Client: A tryptophan sits among the helices and loops of the site I want to bind, on a PIN domain protein from Bacillota. My design is a 70-residue minibinder.

Target sequence: MINQQRRYLIDSNSIITPYKTFYPFDLAEKFWIGLAEKIRSGEIILLDLVSEEIRKGDDNLTTWINDFDSSLMLSRNNQNIISTYSQVMSYIQKSDLYNEKALRHWSDANVADPWLIATGKVYEHIIVTFENPNGNLSSYQPTKNPKIPDVSAVFNVECCNLYNMMRDLRMIL

Starting binder: MSLEEEVKRLFDEITDPRLREEFERIFELYDRLLRAVEEKHPGNPKLIELMREAYYTVLINEARELLRRQ

Modelled complex:
Amino acid sequence: MINQQRRYLIDSNSIITPYKTFYPFDLAEKFWIGLAEKIRSGEIILLDLVSEEIRKGDDNLTTWINDFDSSLMLSRNNQNIISTYSQVMSYIQKSDLYNEKALRHWSDANVADPWLIATGKVYEHIIVTFENPNGNLSSYQPTKNPKIPDVSAVFNVECCNLYNMMRDLRMIL
Amino acid sequence: MSLEEEVKRLFDEITDPRLREEFERIFELYDRLLRAVEEKHPGNPKLIELMREAYYTVLINEARELLRRQ
Repeated sequence: MINQQRRYLIDSNSIITPYKTFYPFDLAEKFWIGLAEKIRSGEIILLDLVSEEIRKGDDNLTTWINDFDSSLMLSRNNQNIISTYSQVMSYIQKSDLYNEKALRHWSDANVADPWLIATGKVYEHIIVTFENPNGNLSSYQPTKNPKIPDVSAVFNVECCNLYNMMRDLRMIL
Repeated sequence: MSLEEEVKRLFDEITDPRLREEFERIFELYDRLLRAVEEKHPGNPKLIELMREAYYTVLINEARELLRRQ
């Protein structure tokens, strides 16, 4: 069977920002039901670190995330993911586009960005993020703030935003 | 053999003083980050072990790259 199903690896802000701004639970219940359905179907993948970040809250979003069975969270404790993570970090260290503060930022245990890229590379997931590429990326002024779209492109990992994912998965509100 | 022993063996093979200094700086970064994980998450040995493996995998990759440049 040829699998044409696209799988989406969602970043924390693609869940937190809608909750806090344009899809609050009381106004957009269909979004949250639909998102949960796609997570349970495996079409949307939650990395364990992303779910842990969401659980740090003490609100309705925390209740929502805690309703998922723990087996639905993709564990980054995987040798292929860890190996690819090390390649991402080596790229940040060696690239003249990024300074030492960038390396310190992305190497932090609580920062999901390099883990999302590594996971997306290993499983060919599409990363869902609102981050934009850095339009001023240059070796003349190395940045302390790597952006997922910029680094994922180096590793041939596709990115899209929440609305692109919703259209592709037919999450019609 | 532990990932820590592998890092030590690879570092011993790096003889260029500039490359050794470069490795020592990144080793200090990841050692500090691992201690921070241990301090923030003392009741989570699985997280601590995961981050130890991840950080030492980075260090092994870096040491091997420096050996190629030597």

Consultant: That is the target's Trp115, which meets Met51 and Ala54 on the binder's third helix. The binder's second helix lies against the target's Gln93, Leu103, Arg104 and Ser107. All structures and binding effects here are computed estimates that only experiments could confirm. Every replacement is in the binder, and each mutant is compared with the reference, the best design so far.

Client: Would leucine in place of Arg25, with arginine in place of Asn61, make the binder better?

Consultant: Probably not; it looks far worse. Arg25 has no steady contact with the target, while Asn61 hydrogen bonds to the target's Ser90. A long, charged arginine may not fit there, but the mutant has no reliable pose, and either replacement could be responsible.

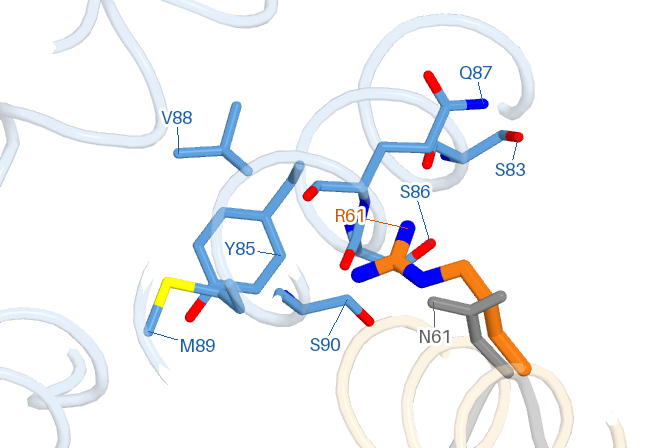
Arginine (orange) in place of Asn61 (gray), overlaid on the earlier pose near the target's Ser86 and Ser90 (blue). Dashes in these pictures mark polar contacts in a single prediction; some don't hold up in repeat predictions, and the text doesn't count them.

Client: Could aspartate in place of Leu29, with leucine in place of Met51, cost the binder some of its grip?

Consultant: Yes, the predicted grip loosens greatly, and no trustworthy complex emerges. Leu29 rests against the target's Leu103 and Arg104, and Met51 against its Ala109 and Trp115. Burying a carboxylate beside a leucine is probably costly, though the two replacements cannot be separated.

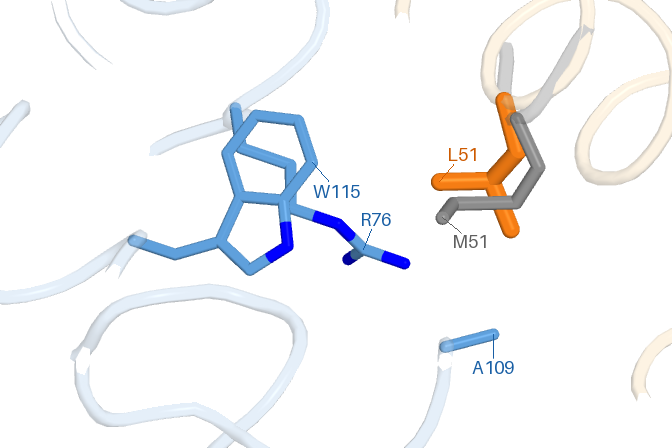
Leucine in place of Met51, overlaid on the earlier pose beside the target's Ala109 and Trp115.

Client: Should I expect proline in place of Met51 to leave binding intact, or change it?

Consultant: Expect it to change, much for the better. Proline keeps the contact with the target's Trp115, loses the one with Ala109, and the whole pose shifts. On the second helix, Tyr30 now reaches the target's Gln93, Arg32 forms a salt bridge with its Glu100, and Leu33 meets its Leu103. In exchange, Ile26, Ala54 and Thr57 let go of the target's Gln93, Trp115 and Ile82, respectively. Proline usually strains a helix, so the gain may come from reseating the binder. This mutant becomes the reference.

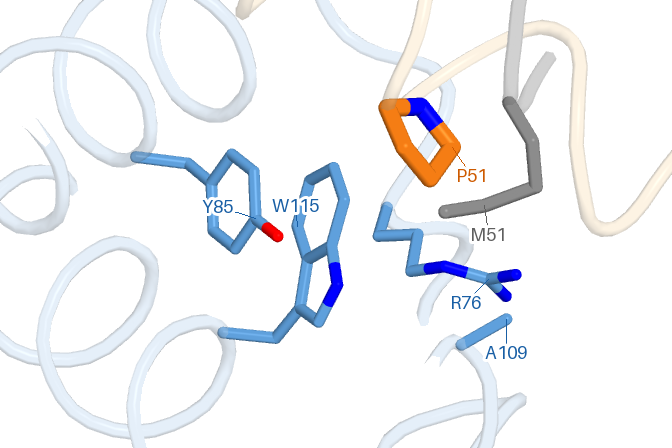
Proline in place of Met51, with the target's Tyr85, Ala109 and Trp115.

Client: Is complex formation favoured or disfavoured by isoleucine in place of Leu29 and phenylalanine in place of Tyr30?

Consultant: Strongly disfavoured in the prediction, with no dependable pose. Leu29 now sits among the target's Gln93, Glu100 and Leu103, and Tyr30 leans on that same glutamine. Isoleucine branches next to the backbone and may fit poorly, but the tyrosine hydroxyl disappears at the same time.

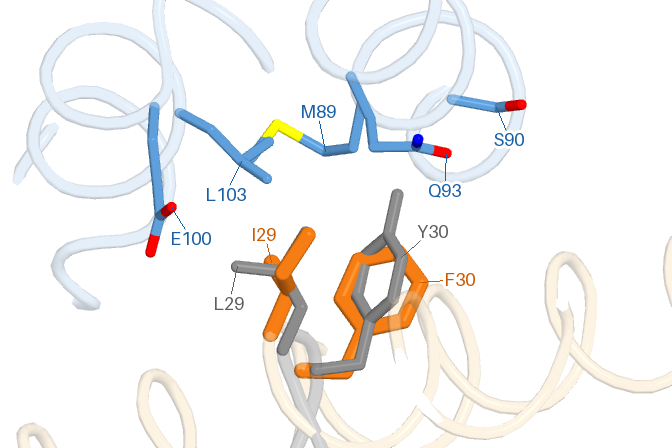
Isoleucine in place of Leu29 and phenylalanine in place of Tyr30, overlaid on the earlier pose near the target's Gln93 and Leu103.

Client: Would a mutant with lysine in place of Pro51 and aspartate in place of Glu53 outcompete the reference?

Consultant: No, plausibly it would lose by a wide margin. Pro51 touches the target's Trp115, while Glu53 hydrogen bonds to its Gln79 and lies against its Ile82. Lysine brings charge to a nonpolar contact and aspartate has less reach. Either might hurt, but the mutant's placement is too uncertain to tell.

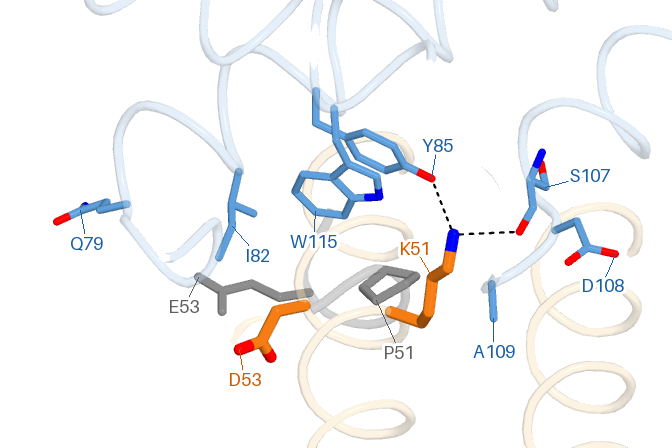
Lysine in place of Pro51 and aspartate in place of Glu53, with the target's Gln79, Ile82 and Trp115.

Client: Would isoleucine in place of Leu50 improve the binder?

Consultant: Probably not; it looks much worse. Leu50, on the third helix, contacts the target's Arg76, Asn77 and Trp115. Isoleucine keeps the first two but misses the tryptophan, and the binder's Pro51 loses it too. Since leucine and isoleucine are similarly greasy, shape seems to matter here.

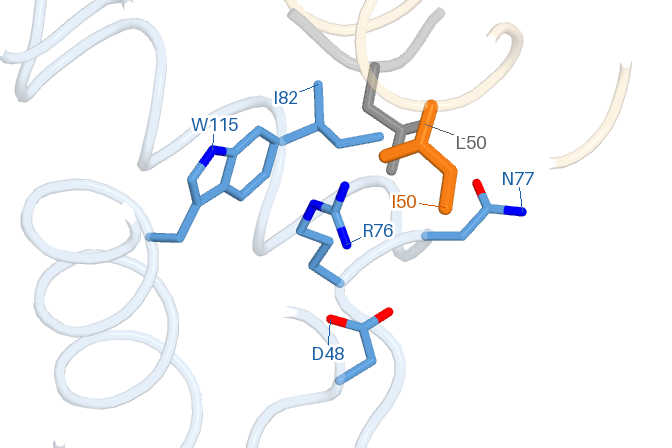
Isoleucine in place of Leu50, with the target's Arg76, Asn77 and Trp115.

Client: Could methionine in place of Leu33 weaken the grip?

Consultant: Yes, the modelled grip loosens sharply. Leu33 nestles against the target's Leu103, Arg104 and Ser107, whereas methionine keeps only Leu103. Leucine's forked tip apparently fills this spot better than a slender, flexible chain.

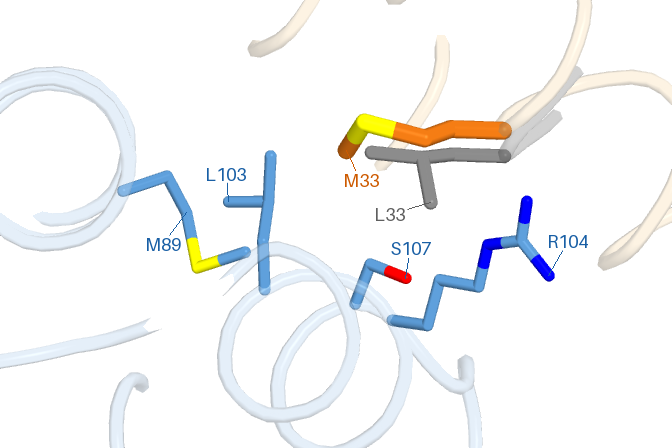
Methionine in place of Leu33, with the target's Leu103, Arg104 and Ser107.

Client: Should I expect leucine in place of Arg32 to preserve binding, or change it?

Consultant: Expect a change for the worse. The salt bridge to the target's Glu100 disappears, and leucine only grazes that residue and the nearby Arg104. Losing the charge pair is the likely cost.

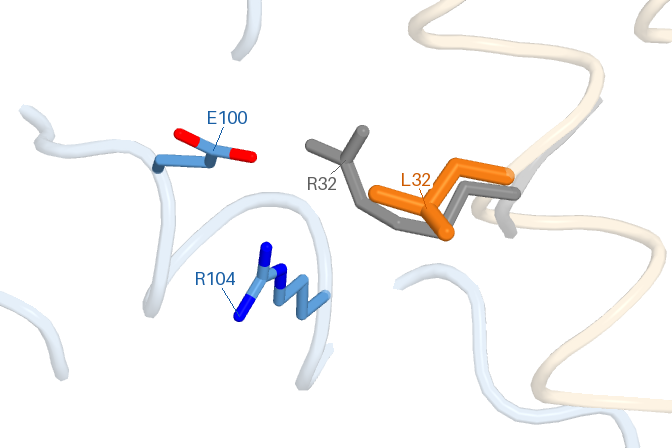
Leucine in place of Arg32, with the target's Glu100 and Arg104.

Client: Is the complex favoured or disfavoured by glutamine in place of Leu29 and tyrosine in place of Leu50?

Consultant: Heavily disfavoured, as computed. Gln29 leaves the leucine's usual partners and merely brushes the target's Asn77, while Tyr50 ends up against its Met89, Gln93 and Leu103 instead of Trp115. Leu33 loses the target's Ser107, and Lys40 and His41 lose contacts with its Asp108. This suggests a quite different, poorer seating.

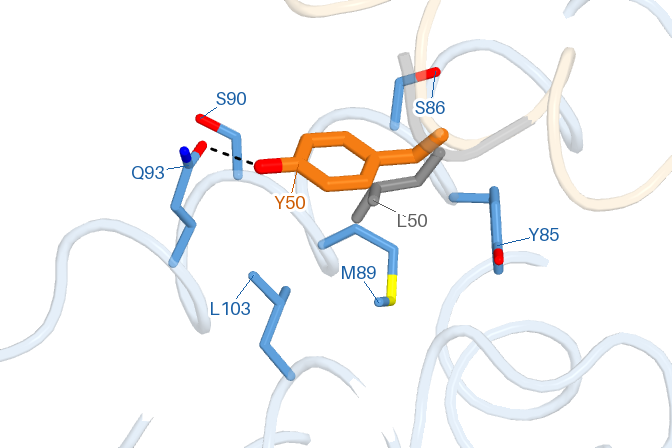
Tyrosine in place of Leu50, with the old binder overlaid on the new pose near the target's Met89, Gln93 and Leu103.

Client: Would glutamate in place of Leu47, with glutamine in place of Leu50, let the mutant outcompete the reference?

Consultant: No, it is predicted to lose badly, and it finds no convincing pose. Leu47 covers the target's Ala109, and Leu50 its Trp115. Making both polar probably strips away a hydrophobic patch, though each one's share is unknown.

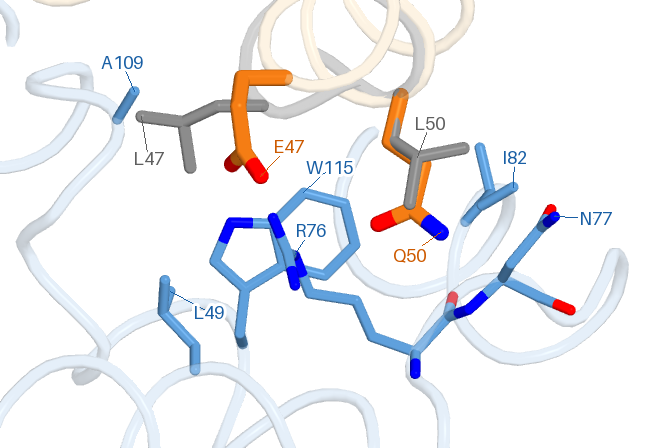
Glutamate in place of Leu47 and glutamine in place of Leu50, overlaid on the earlier pose near the target's Ala109 and Trp115.

Client: Would tyrosine in place of Leu33 and arginine in place of Lys40 make a better binder?

Consultant: Probably not; it looks far worse, with no clear way of docking. Lys40, on the second helix, lies against the target's Asp108 and forms a salt bridge with it. Arginine keeps that charge, so I suspect the bulky tyrosine crowds the target's Leu103 and Ser107, but this pair cannot settle it.

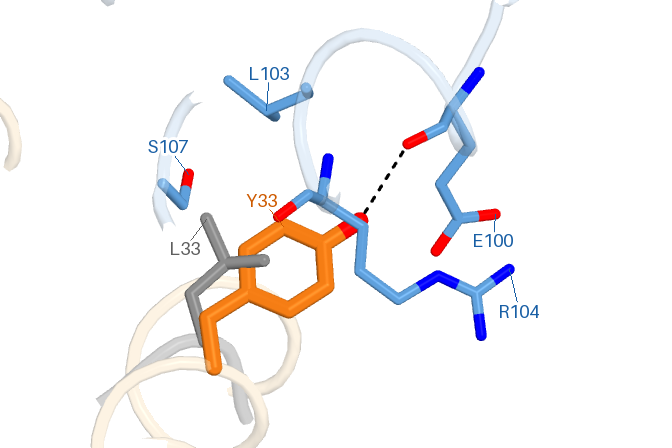
Tyrosine in place of Leu33, with the target's Leu103, Arg104 and Ser107.

Client: Could leucine in place of Tyr55 cost some grip?

Consultant: Yes, the predicted grip loosens a great deal, and the pose becomes unreliable. From the third helix, Tyr55 hydrogen bonds to the target's Tyr85 and presses against both that ring and Met89. Leucine has neither hydroxyl nor aromatic face, and either loss could matter.

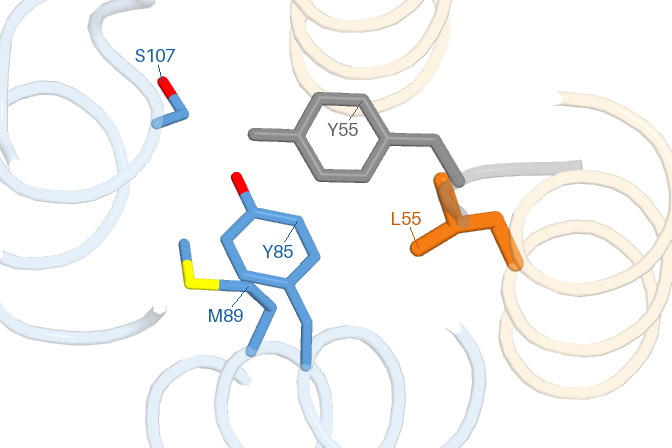
Leucine in place of Tyr55, with the target's Tyr85 and Met89.

Client: Should I expect asparagine in place of Lys40 and tryptophan in place of Glu53 to leave binding intact?

Consultant: Expect it to change, much for the worse. Asparagine hardly reaches the target's Asp108 and cannot form the salt bridge. Tryptophan still touches the target's Ile82 but lacks the hydrogen bond to its Gln79. The lost polar links and the added bulk may all contribute.

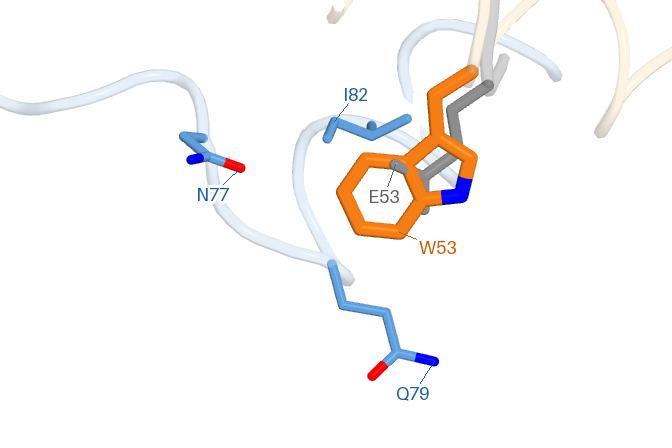
Tryptophan in place of Glu53, with the target's Gln79 and Ile82.

Client: Is complex formation favoured or disfavoured by valine in place of Ile26 and glutamine in place of Glu53?

Consultant: Favoured, according to the prediction. Val26 lightly brushes the target's Gln93, where Ile26 has no steady contact, and Tyr30 gains a hydrogen bond to that glutamine. Gln53 stays against the target's Ile82 without bonding to its Gln79, so that bond seems dispensable. Neither replacement can take sole credit, and both enter the new reference.

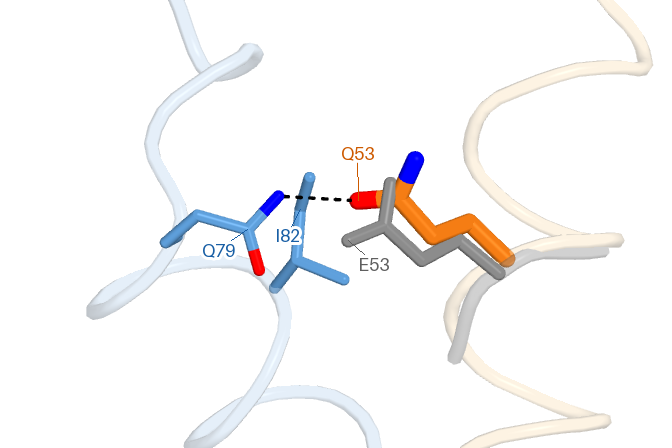
Glutamine in place of Glu53, with the target's Gln79 and Ile82.

Client: Would a mutant with tyrosine in place of Leu29 and glycine in place of Pro51 outcompete that reference?

Consultant: No, plausibly it would lose heavily, and it has no credible pose. Tyrosine may be too large for the space by the target's Gln93, Glu100 and Leu103. Glycine removes the ring that now touches the target's Ala109 and Trp115, and may also loosen the helix.

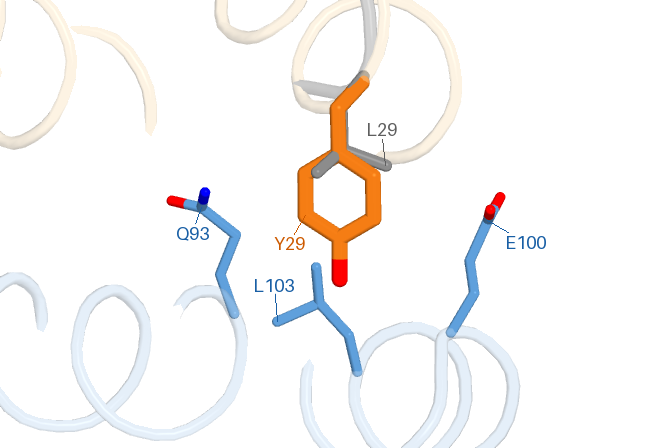
Tyrosine in place of Leu29, overlaid on the earlier pose near the target's Gln93, Glu100 and Leu103.

Client: Would glutamate in place of Lys46 and phenylalanine in place of Pro51 make the binder better?

Consultant: Probably, yes. Position 46 has no steady target contact either way. Phe51 keeps the target's Ala109 and Trp115 as partners, Leu50 gains its Ile82, and Ala54 gains a backbone hydrogen bond with its Ser86. Lys40 and His41 give up some contacts with the target's loop at Asp108 and Asn110. An aromatic ring plausibly suits the tryptophan, though the charge reversal could also help. Both replacements are carried forward.

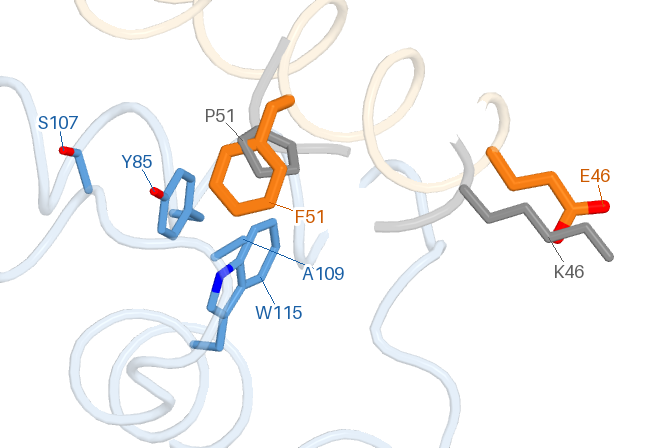
Phenylalanine in place of Pro51 and glutamate in place of Lys46, with the target's Ala109 and Trp115.

Client: Could arginine in place of Glu28 and phenylalanine in place of Tyr30 cost the binder any grip?

Consultant: No, the computed grip stays about as before. Neither residue at position 28 steadily touches the target. Phe30 loses the hydrogen bond to the target's Gln93 but lies against it, Met89 and Leu103, which may compensate. Phe51 also reaches the target's Tyr85, while Arg32 comes near its like-charged Arg104. This tolerance casts suspicion on isoleucine in the earlier mutant containing Phe30, although the backgrounds differ. The reference is unchanged.

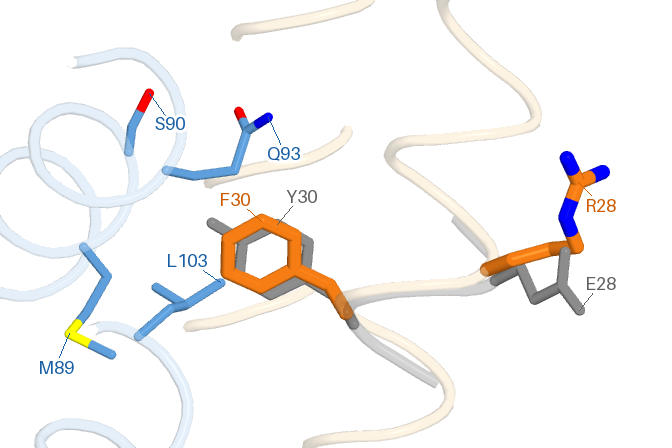
Phenylalanine in place of Tyr30 and arginine in place of Glu28, with the target's Met89, Gln93 and Leu103.

Client: Which design comes out best overall?

Consultant: The one with valine in place of Ile26, glutamate in place of Lys46, phenylalanine in place of Met51 and glutamine in place of Glu53. It is predicted to bind far better than the start, with a confidently modelled interface.

Its sequence: MSLEEEVKRLFDEITDPRLREEFERVFELYDRLLRAVEEKHPGNPELIELFRQAYYTVLINEARELLRRQ

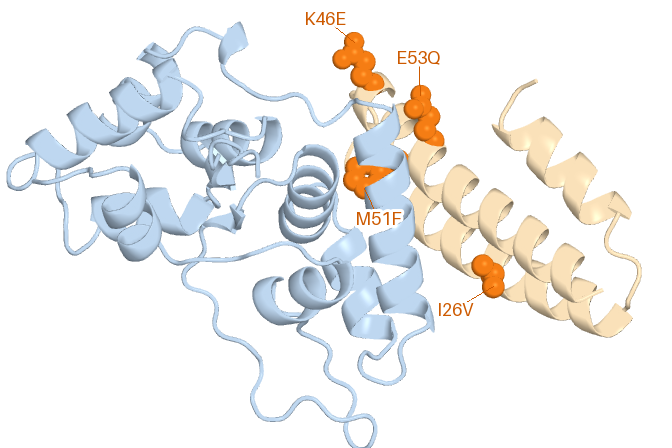
The whole final complex, with the target pale blue, the binder pale orange and side chains that differ from the start as orange spheres.

Client: So what does this target want from a binder?

Consultant: The predictions favour nonpolar cover for the target's Trp115 and Ala109, supplied by the binder's Leu47, Leu50 and Phe51, with proline also serving at 51. Further along that helix, they favour Tyr55 against the target's Tyr85 and accept glutamine at 53. On the second helix, they favour leucines at 29 and 33 around the target's Leu103, and either tyrosine or phenylalanine at 30. Around these, the binder's Arg32, Lys40 and Glu62 pair with the target's Glu100, Asp108 and Lys94, though only Arg32 is tested alone.

The clearest things to avoid are isoleucine at 50, methionine at 33 and leucine at 55 or 32. Paired replacements also caution against replacing Leu29, making 47 and 50 polar, or putting lysine or glycine at 51. At the central leucines, the predictions favour keeping the side chain's shape as well as its hydrophobicity.